Nanobody edits at the surface of UPF0102 protein KJ742_01485

The nanobody covers a patch of UPF0102 protein KJ742_01485, from a Patescibacteria bacterium, where a loop runs into a strand beside a helical face. The patch combines exposed aromatic side chains with acidic and basic ones. All structures and effects described here come from computed models and their interface scores, with no experimental measurement.

Target sequence, possibly one domain of the protein: MKKEIGKKGEEMAIDYLKKNGYEILDTNYQKREGEIDLIAYDPVSDEIVFIEVKTRRSQAYGYPEEAVDQDKVEKIMTVGRTWLEEKDKVDVFWRIDIIAIELNYTPPKIEQFKNITT

Starting nanobody: QVQLVESGGGLVQAGGSLRLSCAASGADIRDLGMTWFRQAPGKEREFVAAVTGRGGTTTYLPSVKGRFTISRDNAKNTVYLQMSSLKPEDTAVYYCGGNKGGPSRNYRGQDYWGQGTQVTVSS

The two are predicted to dock like this:
Amino acid sequence: MKKEIGKKGEEMAIDYLKKNGYEILDTNYQKREGEIDLIAYDPVSDEIVFIEVKTRRSQAYGYPEEAVDQDKVEKIMTVGRTWLEEKDKVDVFWRIDIIAIELNYTPPKIEQFKNITT
Amino acid sequence: QVQLVESGGGLVQAGGSLRLSCAASGADIRDLGMTWFRQAPGKEREFVAAVTGRGGTTTYLPSVKGRFTISRDNAKNTVYLQMSSLKPEDTAVYYCGGNKGGPSRNYRGQDYWGQGTQVTVSS
Repeated sequence: MKKEIGKKGEEMAIDYLKKNGYEILDTNYQKREGEIDLIAYDPVSDEIVFIEVKTRRSQAYGYPEEAVDQDKVEKIMTVGRTWLEEKDKVDVFWRIDIIAIELNYTPPKIEQFKNITT
Repeated sequence: QVQLVESGGGLVQAGGSLRLSCAASGADIRDLGMTWFRQAPGKEREFVAAVTGRGGTTTYLPSVKGRFTISRDNAKNTVYLQMSSLKPEDTAVYYCGGNKGGPSRNYRGQDYWGQGTQVTVSS
């Protein structure tokens, strides 16, 4: 159940990003220190974007609970820098985004929050 | 052990100029993304300018673009922020950040920080 909702949300986020001109570079990148749902290239800002996808079915719980956990942001940063090193992308700009998906809407509501912690 | 030390801050009249320096030790700045941030009283730390390591690509906060220039001197292992046409709203503590990957506008993404240097712009 949670696995299927998460997978559907990631597929929707990928489609959303492609429609908005992003290039998908990696999915479900996992390391001992943590994981990143999506990694994309934003050609408008010339940045590598590490993306956390949040998928919810309930409006009553989505808005306050969609706030970003600072510990999660730090884990994404750690894992994202490992990805940059592995791909020999040591001379690039990068950021962290959240894509929030609310499945209770028809069509589902998708929002992108760019450069979180700013 | 990597250390960053800022210098060059001070009091300056509006319209004036200052050059900030960030001297690095314990790492080669060619292998780091280098970033300047600033923090005004009562505000959160704000991105100002960054330079990539080997490529030397720069980016700036829109409100300082054209007035501030980030540069590096690899022989001195030092990054500079040349500030001109200074305004009272540029008053802040300026911090140098370093990042082993690439530079980020996210201040939480820095591996190393200096202690900061005060810039005060009077009207």

Numbering is sequential along each chain and follows no antibody scheme. At the start, the binder's CDR2 meets target D91 and F93, while its CDR3 reaches F93, W94 and the helical residue R81. Edits always refer to the binder, and each round builds on the running best, initially the starting design.

Round 1 makes T52L+G55R in CDR2. T52 hydrogen-bonds to target D91 and rests against D91 and F93, and the backbone of G55 also bonds to D91. The modelled interface deteriorates, and the pair is dropped. The variant has no reliable placement on the target, so its contacts cannot be read and neither edit can be blamed individually.

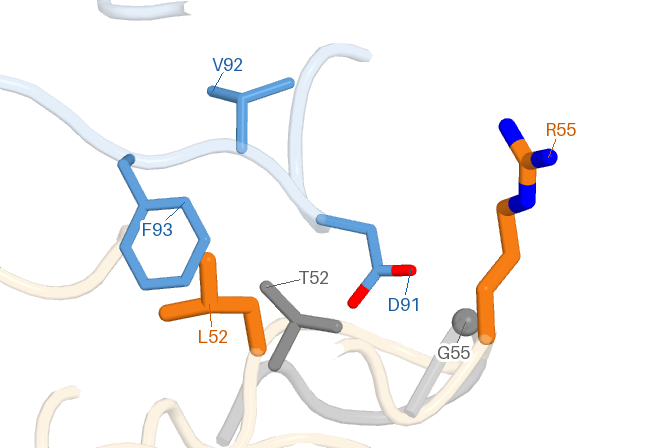
T52L+G55R, overlaid on the earlier design's pose near target D91, V92 and F93, with old side chains gray, new ones orange and target residues blue. Throughout, dashed lines are the polar contacts of just the one model drawn; the description keeps to bonds found in a majority of the models.

Round 2 makes G101S+P103I in CDR3. G101 only grazes target V90, and P103 lies against F93. The predicted effect is positive, and both edits are carried forward. S101 hydrogen-bonds to target E85, while I103 keeps the F93 contact and pairs its backbone with those of V92 and W94. Binder G102 and S104 lose their hydrogen bonds to W94. Unlike proline, isoleucine has a backbone NH to donate, which may allow this strand-like pairing, although the round does not separate the two edits.

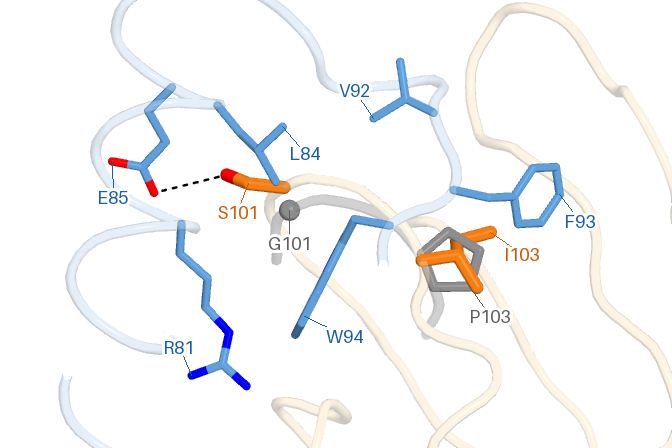
G101S+P103I with target R81, L84, E85, V92, F93 and W94.

Round 3 makes G102Q, between the two new residues. The glycine now forms a backbone-to-backbone hydrogen bond with target V90. The variant scores below the running best and is set aside. Its binding pose is uncertain, but a side chain here may crowd the target or disfavor the backbone shape that glycine adopts.

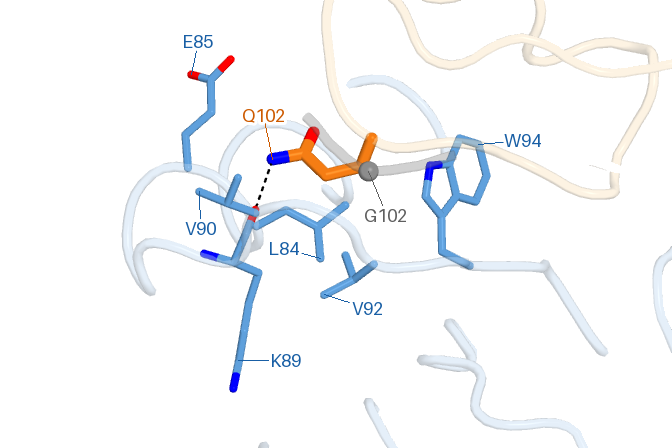
G102Q with target L84, E85, K89, V90, V92 and W94.

Round 4 makes G102R, placing a long, positively charged side chain on the same residue that pairs with target V90. The predicted effect is strongly negative, and glycine stays. No dependable pose emerges. As with glutamine, the added bulk may prevent the loop from lying close to the target.

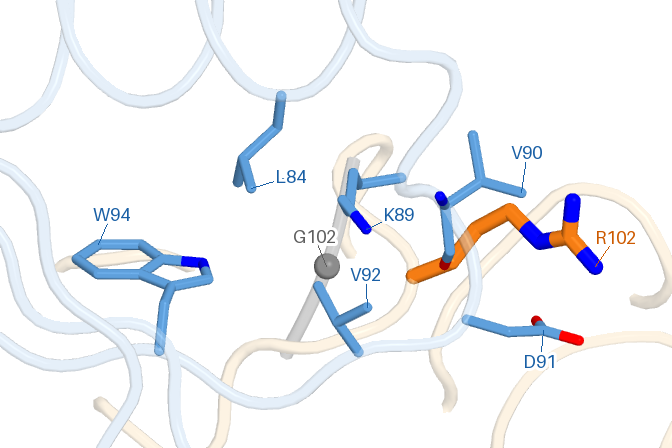
G102R, overlaid on the earlier design's pose near target L84, K89, V90, D91, V92 and W94.

Round 5 makes G102S+R108N in CDR3. G102 holds the backbone bond to target V90, whereas R108 by now only brushes M77, T117 and T118. The modelled interface deteriorates sharply, and neither edit is kept. The model cannot place the variant with confidence. The earlier results cast suspicion on the loss of glycine, but R108N could also contribute.

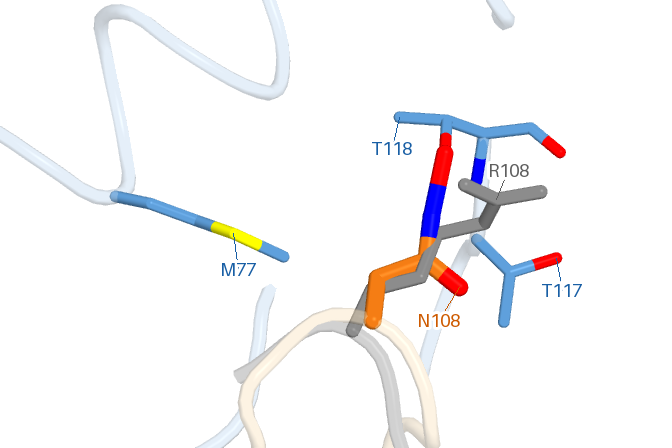
R108N with target M77, T117 and T118.

Round 6 makes T52L alone. In the running best, T52 sits against target D91 and F93 without its original hydrogen bond. The modelled interface improves, and L52 is carried forward. Leucine retains both contacts and also reaches V92, so a longer nonpolar side chain probably fills this site better. The result points to G55R as the liability in round 1, though CDR3 has also changed since then.

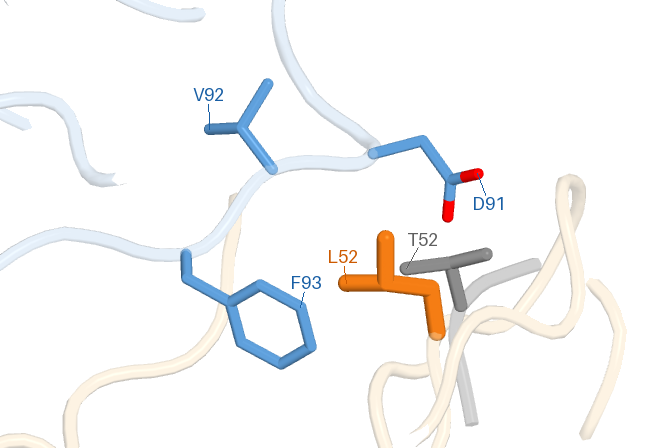
T52L with target D91, V92 and F93.

Round 7 makes R108V. The CDR3 arginine currently leans on the helical target residue M77. The predicted effect is neutral, so R108 remains. Valine touches M77 too, which suggests that this contact requires neither the length nor the charge of arginine.

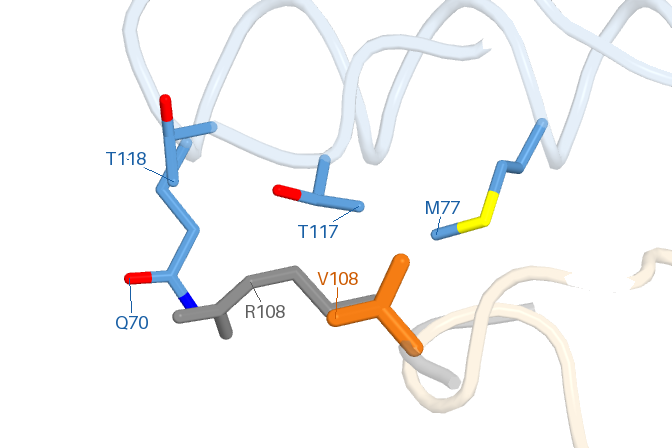
R108V with target Q70, M77, T117 and T118.

Round 8 makes L52I, exchanging the leucine that contacts target D91, V92 and F93 for its isomer. This variant scores far below the running best and is discarded. It has no well-defined pose to explain the loss. Isoleucine branches closer to the backbone and may fit poorly, but threonine branches there too and is tolerated, so the combination of size and shape probably matters.

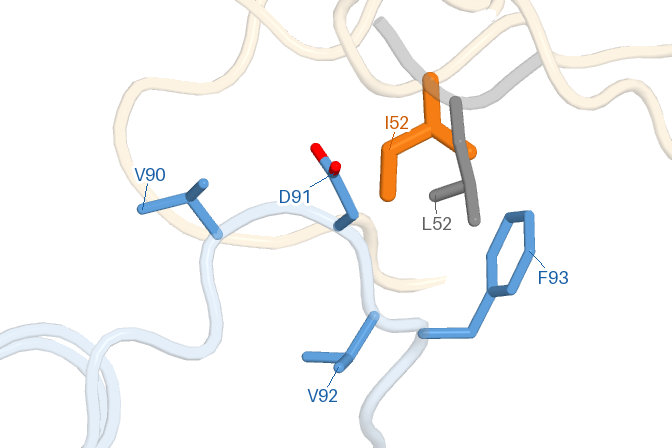
L52I with target V90, D91, V92 and F93.

Round 9 makes G102S alone, adding a small polar side chain to the residue whose backbone bonds to target V90. The predicted effect is strongly negative, and G102 is retained. Serine contacts V92 and hydrogen-bonds to W94, and binder R108 gains a contact with target Q70. However, the V90 backbone bond disappears, as does the bond from binder S101 to target E85. Even a small side chain appears to displace the loop, and the new contacts do not compensate.

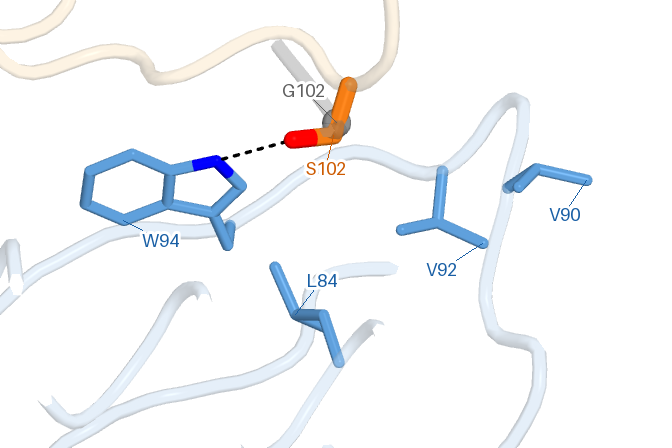
G102S with target L84, V90, V92 and W94.

Round 10 makes L52W, putting a large aromatic ring where leucine meets target D91, V92 and F93. The modelled interface deteriorates greatly, and leucine stays. The variant's position on the target is unresolved. Tryptophan is plausibly too bulky for the space between CDR2 and these residues.

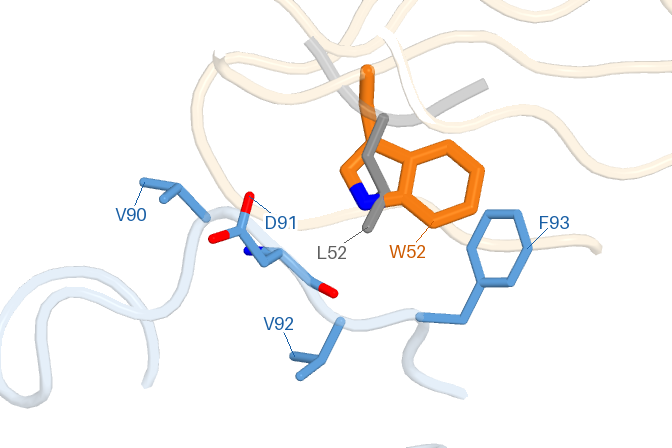
L52W with target V90, D91, V92 and F93.

Round 11 makes I103Y in CDR3. I103 rests on target F93 and pairs through its backbone with V92 and W94. The variant scores far below the running best and is not kept. No trustworthy pose is obtained. Tyrosine can form the same backbone bonds in principle, so the likelier difficulty is accommodating its ring beside F93.

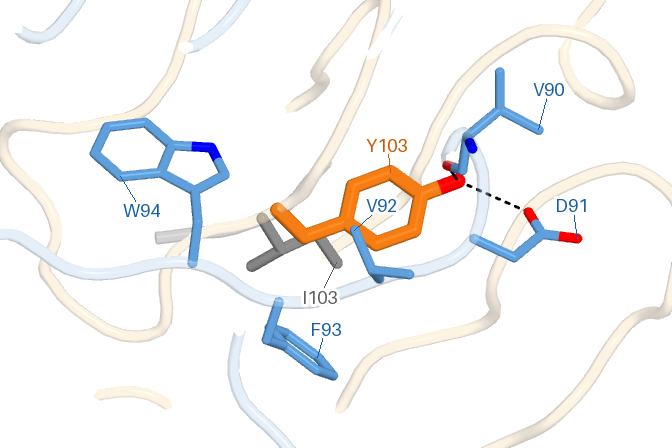
I103Y with target V90, D91, V92, F93 and W94.

Round 12 makes I103P, restoring the starting residue in place of the isoleucine that contacts target F93 and bonds to V92 and W94. The predicted effect is strongly negative, so I103 remains. The pose is again unreliable, but proline's missing NH and constrained backbone would be expected to disrupt the pairing. Because S101 is still present, this reversal shows that isoleucine matters in the current design, while the separate value of S101 remains unknown.

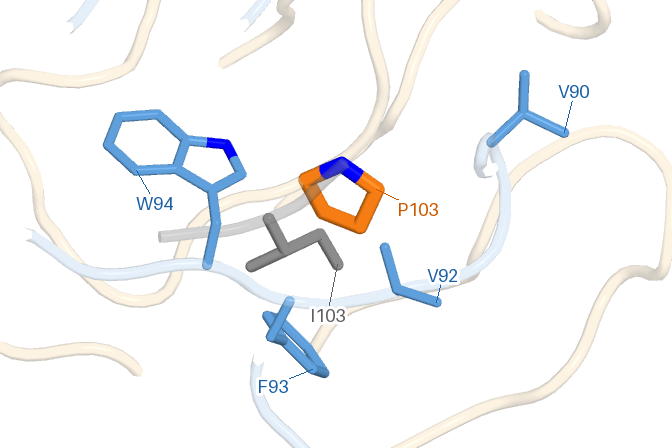
I103P with target V90, V92, F93 and W94.

Round 13 makes G109S, further along CDR3. The glycine hydrogen-bonds through its backbone to target R81. The modelled interface improves, and S109 joins the running best. Serine preserves that bond and adds contact with target W94. Meanwhile, binder N106 loses its bond to the backbone of target I116, and binder R108 leaves M77. Closer packing around W94 seems to outweigh these peripheral losses.

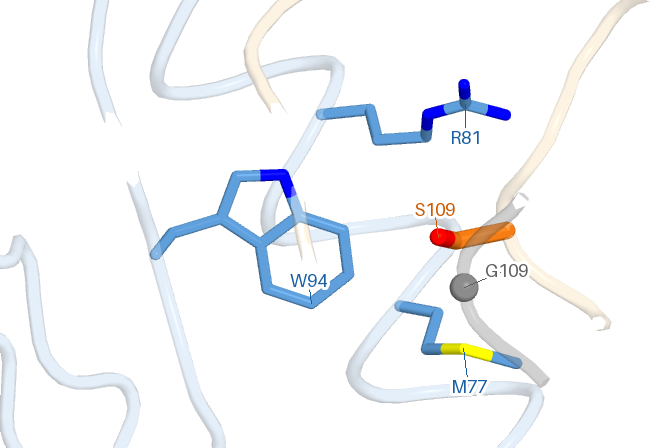
G109S with target M77, R81 and W94.

Round 14 makes I29L+D111E. I29 in CDR1 has no persistent contact with the target, and D111 in CDR3 forms a salt bridge with target R81. The variant scores about level with the running best, which is unchanged. L29 likewise makes no lasting contact, while E111 keeps the salt bridge and also lies against R81. Both edits conserve the side chain's chemistry, which may explain the similar result.

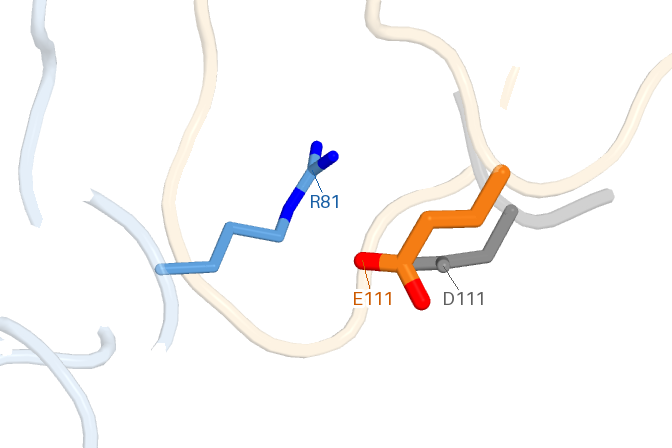
D111E with target R81.

Round 15 makes D111E alone, lengthening the acidic side chain that pairs with target R81. The modelled interface is essentially unchanged, and D111 stays. Glutamate again maintains the salt bridge and packs against R81, and binder S101 also comes into contact with that arginine. The added contacts bring no clear benefit, suggesting that either acid supplies what R81 needs.

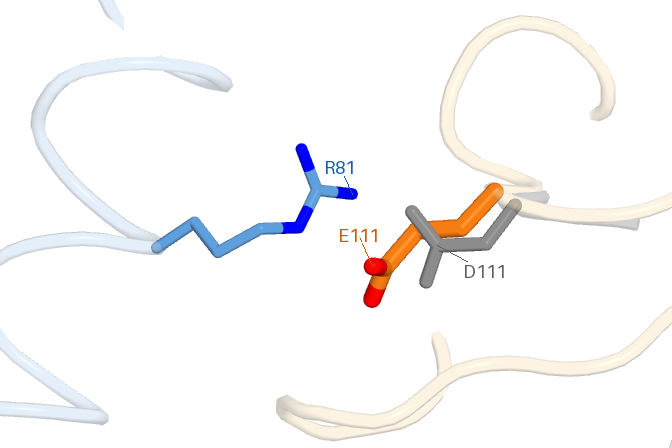
D111E with target R81.

The best design overall carries T52L+G101S+P103I+G109S. It scores far above the starting nanobody and has a confidently predicted interface.

Final nanobody: QVQLVESGGGLVQAGGSLRLSCAASGADIRDLGMTWFRQAPGKEREFVAAVLGRGGTTTYLPSVKGRFTISRDNAKNTVYLQMSSLKPEDTAVYYCGGNKSGISRNYRSQDYWGQGTQVTVSS

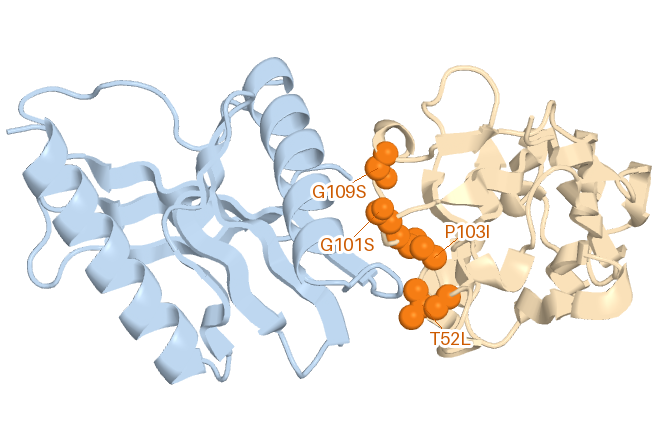
The final complex, with the target pale blue, the binder pale orange and side chains that differ from the start as orange spheres.

Against this target, the predictions favor a CDR3 that pairs backbone to backbone with the stretch from V90 to W94. Glycine at binder position 102 appears to permit that close approach, and isoleucine at 103 combines backbone bonding with nonpolar contact on target F93. In CDR2, leucine is the preferred residue tested at 52, covering target D91, V92 and F93. Beside it, the backbone of binder residues 53 to 55 bonds to D91, and binder T57 and T59 also contact F93.

On the helical side, the models favor serine at binder position 109, touching target W94 while its backbone bonds to R81. Either aspartate or glutamate at 111 provides the salt bridge to R81, and serine at 101 offers a hydrogen bond to target E85, though its contribution is not isolated. Binder position 108 accepts valine as readily as arginine. The predictions argue against every side chain tried at 102, tyrosine or proline at 103, and isoleucine or tryptophan at 52, with weaker evidence against arginine at 55.